# Reviewing a minibinder against an Actinomycetes DUF1883 domain-containing protein

The binder covered a surface of this DUF1883 domain-containing protein built mainly from strands near the two ends of its chain. One offered hydrophobic and aromatic side chains, while the other was rich in basic residues and led into a tail with an acidic tip.

Target sequence: MDHLYFNLGSVAGGACFEVELRGSAARVCLMDDDEYQAYLDGDAYEYYGGFYDFSPVELEVPYDGYWYLVIDSNGRRVKVRVAQIFDD

Starting minibinder, 93 residues: NKRPDPNAPDLWVEMRNDTDVPFIVEVTQDPGNPWIVTFIVDVDGDILTIIIDLSDVDDGETVVLKYTVAGKNLTVTIDRDGDEVEVVIELTN

In silico complex, binder last:
């Protein structure tokens, strides 16, 4: 299954990321490292996010962990920018 | 107000898969230097690591990195504000 993903590394709960999409809608999912492995294995997994046909999208990491931000456009062409955003 | 880090590249990533095999791209910014970006490109279990140094990118310059798989080729396209360079890498499997 094709996807683009960003290795966010160790991030604190409350960290915010902005996702910009061009071209197509996509599923945009925050997954901790265990849930990403389950996703790869085709097992049941949990994520934060959803399907978006607009941007920018802001997502907040719900708890401390090692996180990935996964973009899955179901094979459609999409151009993606991901950046952490900070207060102040 | 929430703002991105101004000392990081304006980088966009795009994938195109003209084949029927799985194609996955991981993007990692170096935590000590956000201008160093590592890509792990997985085409049906063929894995390449590509490291791109964006430290010479000008303020306000947008970089688009596109990874295209067609046949046995991975094409890396680097577009710096419309100035496009293309590198073709033959996959060994």
């Amino acid at each position: 299954m094709d996807h683009l993903y960003f290795n966010l590394g160790s991030v604190a709960g409350g960290a915010c990321f902005e996702v910009e999409l061009r071209g197509s809608a996509a599923r945009v999912c925050l997954m901790d490292d265990d849930e990403y492995q389950a996703y790869l294995d085709g097992d049941a997994y949990e994520y934060y996010g959803g399907f978006y046909d607009f941007s920018p999208v802001e997502l907040e990491v719900p708890y401390d962990g090692y996180w990935y931000l996964v973009i899955d456009s179901n094979g459609r062409r999409v151009k993606v920018r991901v950046a952490q955003i900070f207060d102040d | 107000n929430k703002r991105p880090d101004p000392n990081a590249p304006d980088l966009w990533v795009e994938m195109r898969n003209d084949t029927d095999v799985p194609f996955i791209v991981e993007v990692t910014q170096d935590p000590g230097n956000p201008w160093i970006v590592t890509f792990i490109v997985d085409v049906d279990g063929d894995i390449l690591t590509i490291i791109i140094d964006l430290s010479d990118v000008d303020d306000g310059e947008t970089v688009v990195l596109k990874y295209t798989v067609a046949g046995k080729n991975l094409t890396v396209t680097i577009d710096r504000d419309g100035d496009e360079v293309e590198v073709v890498i033959e996959l060994t499997n």

The binder's first strand paired with target V80, and its second with target H3, Y5 and N7. Its N-terminal loop lay along the target's tail, from I85 to D88. All structures and binding changes here were predicted by a model, not measured.

## K2Y+L11E

With K2Y+L11E, the starting design was predicted to remain by far the better binder. Binder K2 had rested against target C16, I85, F86 and D87, while binder L11 only grazed target V80 and R81. The variant could not be placed reliably. A charge at position 11 may have unsettled the first strand, but neither mutation was tested alone.

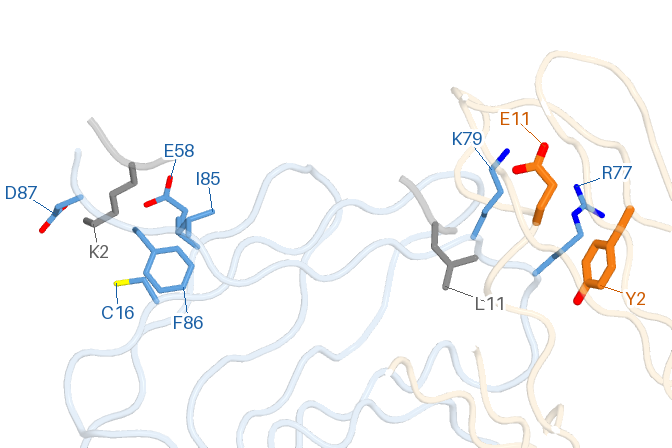
K2Y+L11E laid onto the earlier pose near target K79 and I85 to D87, with old side chains gray, new ones orange and target residues blue. The close-ups each come from a single predicted structure, whose polar contacts are dashed; only those that persist from model to model count as bonds in the text.

## L11A+E26Y

The modelled grip of L11A+E26Y loosened sharply. Binder E26, on the second strand, had hydrogen-bonded to target Y5 and touched target N7. No dependable pose emerged, so replacing that glutamate with a bulky ring and shrinking binder L11 both remained possible causes.

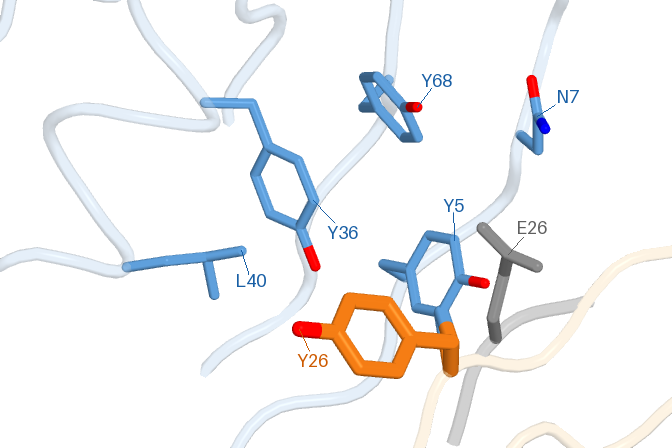
E26Y near target Y5, N7, Y36, L40 and Y68.

## N1R+V27I

For N1R+V27I, the model expected binding to hold, and the starting design stayed the current lead. Binder R1 kept the backbone hydrogen bond to target D88, which needs no particular side chain. Binder I27 retained target F6 and reached target L4, but binder V13 and V25 lost L4, suggesting that packing was merely redistributed.

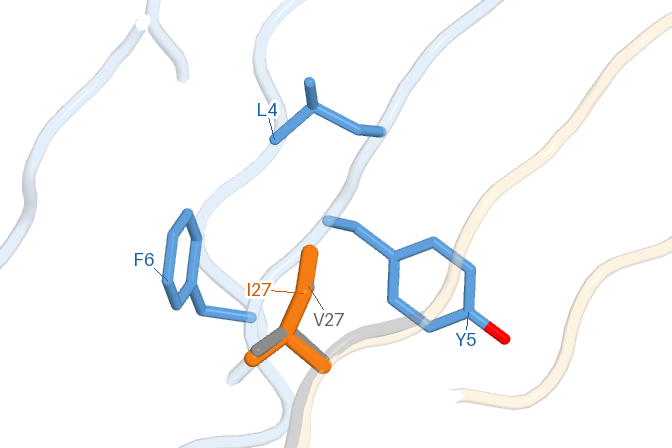
V27I beside target L4, Y5 and F6.

## E14I

E14I probably left the binder holding the target far less tightly. Binder E14, on the first strand, had lain against target R77 and K79, forming a salt bridge with R77. The isoleucine variant had no trustworthy pose, consistent with this basic patch needing an acidic partner.

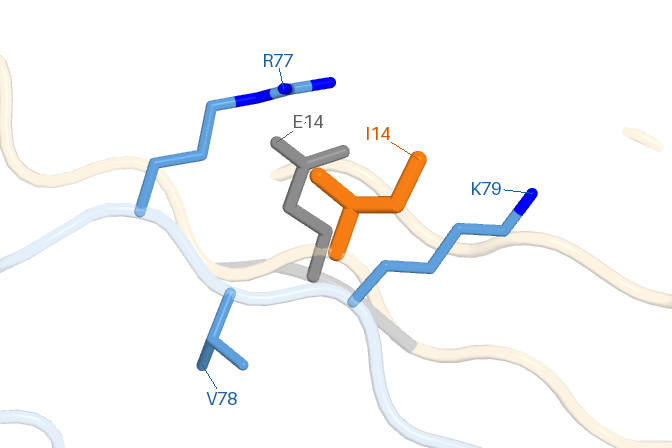
E14I beside target R77, V78 and K79.

## K2W+V27K

K2W+V27K was a probable impairment, and a large one. Binder V27 had paired with the target backbone and leaned on target F6, a hydrophobic setting that would suit lysine poorly. The variant's placement was uncertain, however, and tryptophan beside the target's tail could also have contributed.

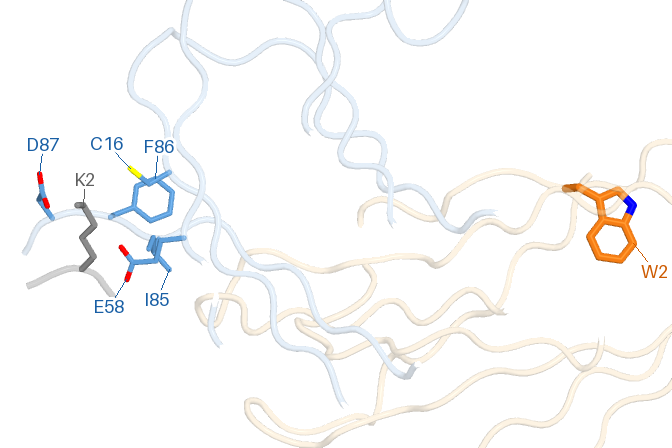
K2W laid onto the earlier pose near target C16, E58 and I85 to D87.

## D10E+R16I

With D10E+R16I, the current lead was outperformed in the prediction, and both first-strand mutations were carried forward. Binder E10 still touched target R81 but lacked the aspartate's salt bridge. Binder R16 had made no stable contact, whereas I16 settled against target R77. Removing a positive charge near the basic patch plausibly helped, although its share was not isolated.

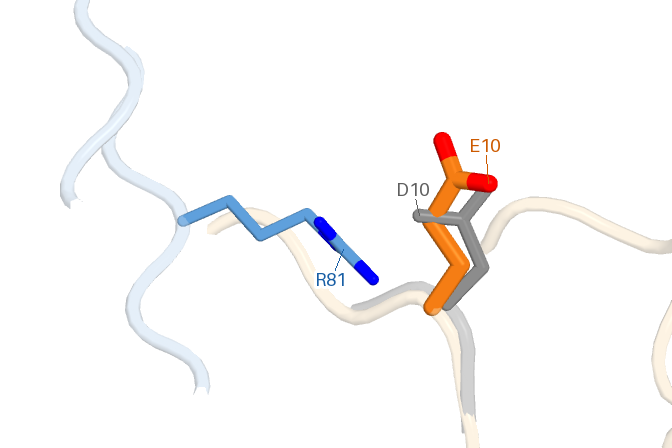
D10E beside target R81.

## F23L

The predicted grip of F23L loosened. On the second strand, leucine preserved the phenylalanine's backbone hydrogen bonds to target D2 and H3. Elsewhere, binder M15 exchanged contact with target H3 for V78, and binder T28 lost target N7. The ring may therefore have helped position the binder's strands.

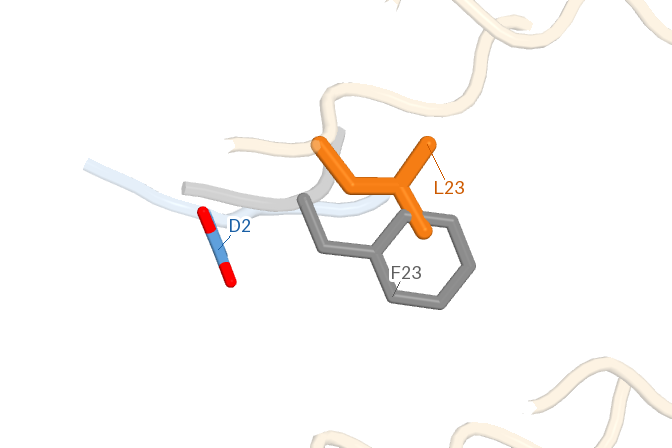
F23L near target D2.

## K2R+V27P

For K2R+V27P, the model expected binding to fall steeply and found no convincing pose. In the current lead, binder K2 formed a salt bridge with target D87, which arginine could in principle preserve. Proline was the likelier problem, since it lacks the amide hydrogen needed for full backbone pairing with target Y5 and N7.

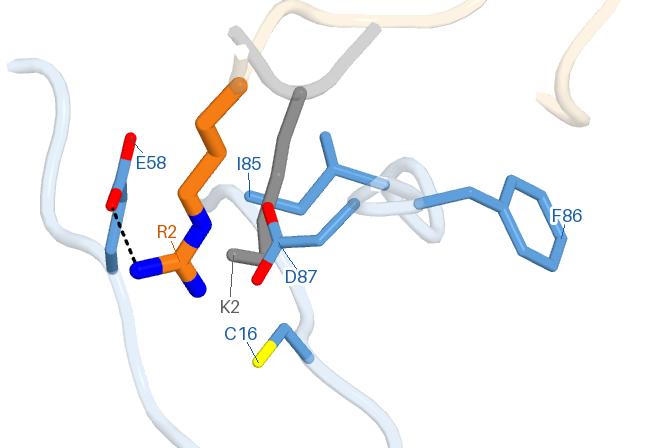
K2R near target C16, E58 and I85 to D87.

## K2H+V25T

K2H+V25T probably weakened binding. Binder H2 replaced the salt bridge to target D87 with a hydrogen bond and lost target C16 and F86, while binder P4 slipped off target I85. Binder T25 kept valine's contacts but brought a polar group near target L4. Either change could have accounted for the decline.

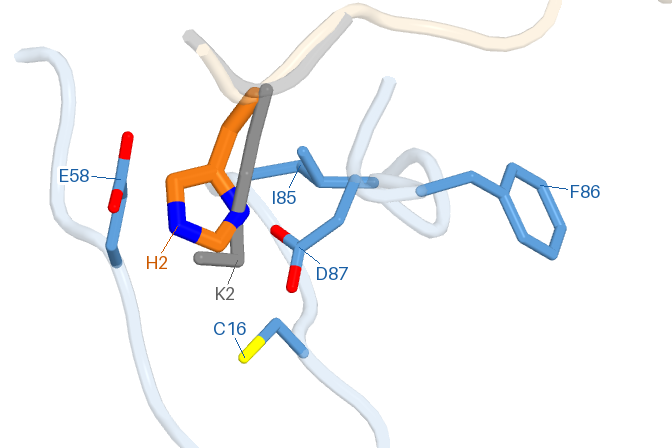
K2H near target C16, E58 and I85 to D87.

## M15V+V27Q

M15V+V27Q came out as a severe predicted setback, with no reliable placement. Binder M15 had covered target H3 and L4, and binder V27 had met target F6. Shortening one side chain and making the other polar may have stripped hydrophobic cover from this target strand.

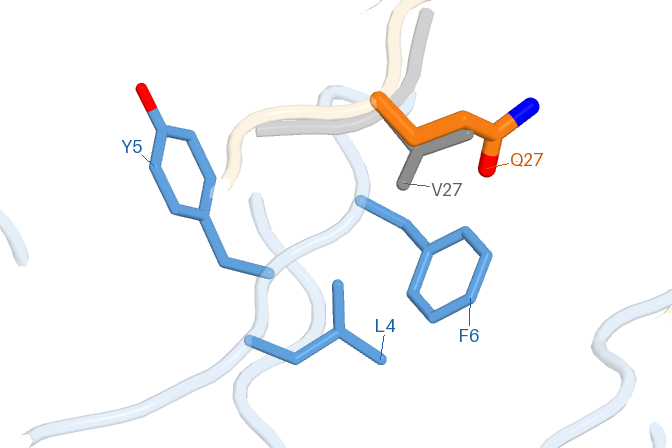
V27Q beside target L4, Y5 and F6.

## V64L

With V64L, the current lead was surpassed in modelled binding, and the mutation was kept. Binder V64, on the fifth strand, had only brushed target K79. The longer leucine made fuller contact, presumably with the hydrocarbon part of that lysine.

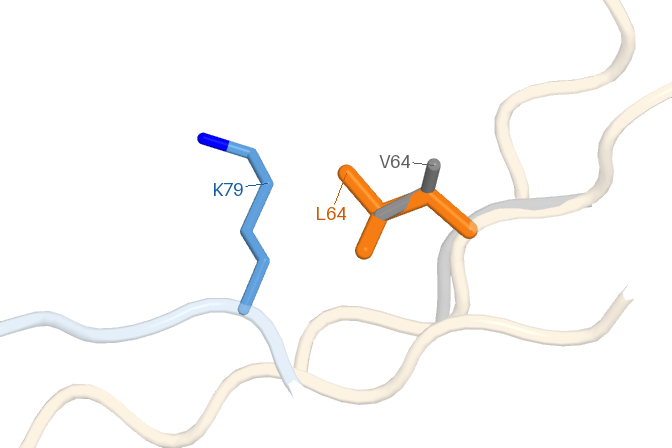
V64L beside target K79.

## P4R+W12F

The computed grip of P4R+W12F neither tightened nor loosened appreciably, and the pair was not adopted. Binder F12 retained the tryptophan's contacts with target E20, R22 and K79 to R81. Binder position 4 left target I85 for A83 and the similarly charged R81, which binder E10 no longer touched. New packing may have offset the repulsion and lost contacts.

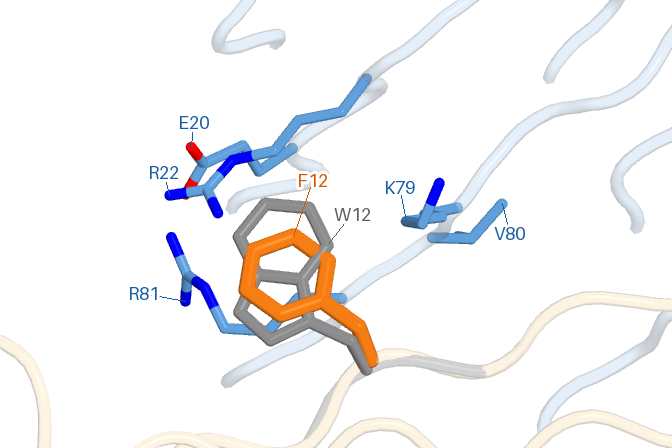
W12F among target E20, R22, K79, V80 and R81.

## W12F+N17K

For W12F+N17K, the model expected binding to drop a long way. Binder K17 traded asparagine's hydrogen bond to target D2 for a salt bridge, but binder F12 lost target V80. The binder also lost its salt bridge from K2 to target D87, and contacts from P4 and E10. Since W12F had been tolerated alongside P4R, suspicion fell on N17K despite its favorable charge pairing.

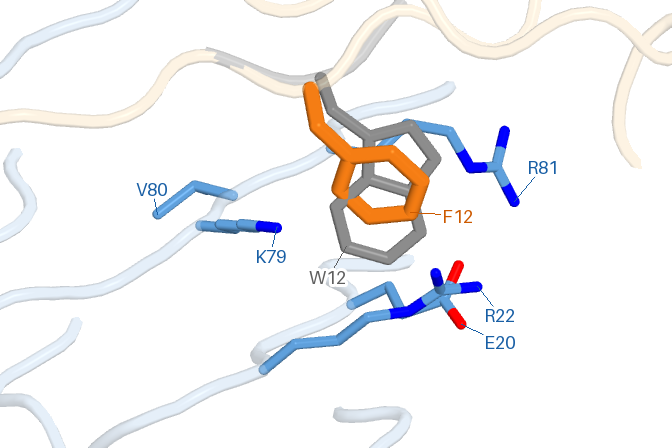
W12F with target E20, R22 and K79 to R81.

## E10D+V27L

E10D+V27L probably tightened binding, and this design became the current lead. Restoring binder D10 recovered the salt bridge to target R81, while binder L27 kept the backbone pairing and the contact with target F6. Binder E14 gained packing against target R77 and V78, and binder M15 against target D2, although binder L64 lost target K79. The strands may have seated better, through either mutation or both.

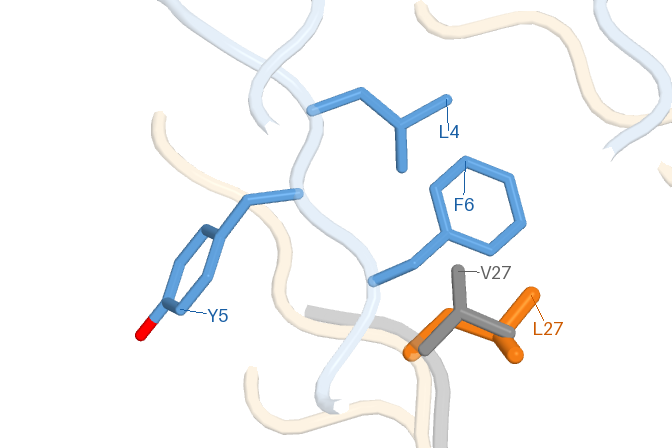
V27L beside target L4, Y5 and F6.

## E26N

E26N was a probable impairment. The shorter, neutral asparagine hydrogen-bonded to the backbone of target Y5 and no longer reached target N7. The packing just gained by binder E14 and M15 also disappeared, suggesting that glutamate helped hold the wider interface in position.

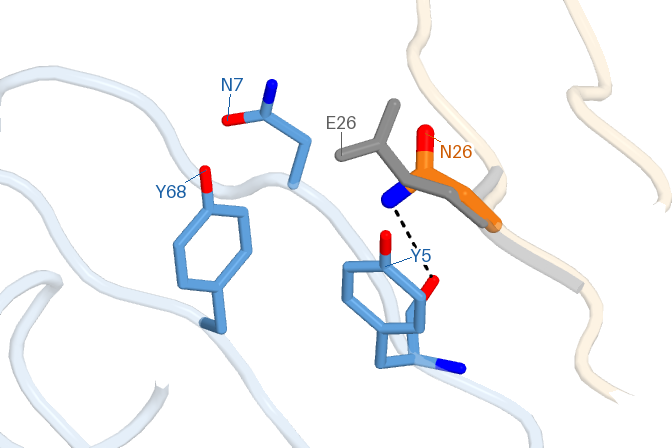
E26N near target Y5, N7 and Y68.

## K2Y+F23K

Against K2Y+F23K, the current lead was predicted to stay much the better binder. Binder Y2 maintained contact with the target's tail, and binder K23 made backbone hydrogen bonds to target D2 and H3. However, binder E14 lost its packing against target R77 and its salt bridge to target K79. As with F23L, removing the ring may have shifted the strands, though K2Y could not be excluded.

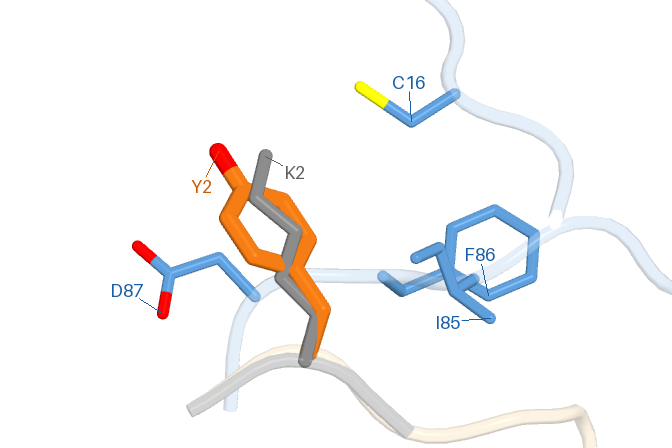
K2Y beside target C16, I85, F86 and D87.

## R16I+V27L+V64L

The best design carried R16I+V27L+V64L, with position 10 back at aspartate. It was predicted to bind far better than the start, with a confidently modelled interface. Its seventh strand also contributed, as binder E84 formed a salt bridge with target R22 and binder E86 touched target K79.

Final sequence: NKRPDPNAPDLWVEMINDTDVPFIVELTQDPGNPWIVTFIVDVDGDILTIIIDLSDVDDGETVLLKYTVAGKNLTVTIDRDGDEVEVVIELTN

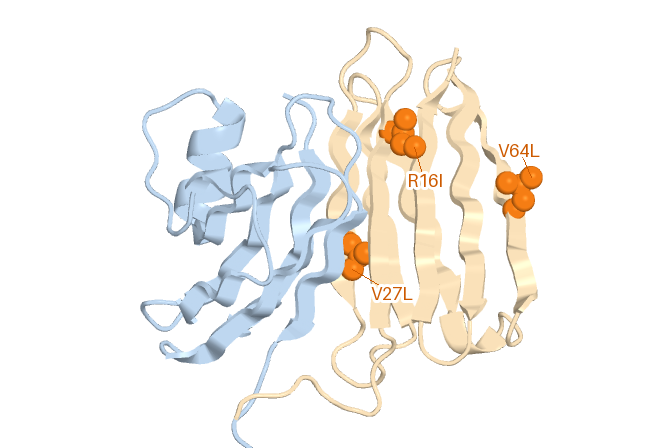
The final complex, with the target pale blue, the binder pale orange and the R16I, V27L and V64L side chains as orange spheres.

The predictions favored a binder that paired backbones with both target strands and matched the chemistry of each. Along target H3 to N7, that meant hydrophobic binder residues V13, M15, V25 and L27, with E26 reaching target Y5 and N7. Along target R77 to R81, it meant acidic binder residues D10 and E14, an aromatic ring at position 12, and nonpolar I16 and L64 nearby. Binder K2 lay against the target's tail, and every design that replaced it fared worse, though always with a second mutation.

The clearest changes to avoid were E14I, F23L and E26N, each unfavorable alone. Paired mutations argued more tentatively against lysine, glutamine or proline at binder position 27, lysine at 17 or 23, and giving up L11.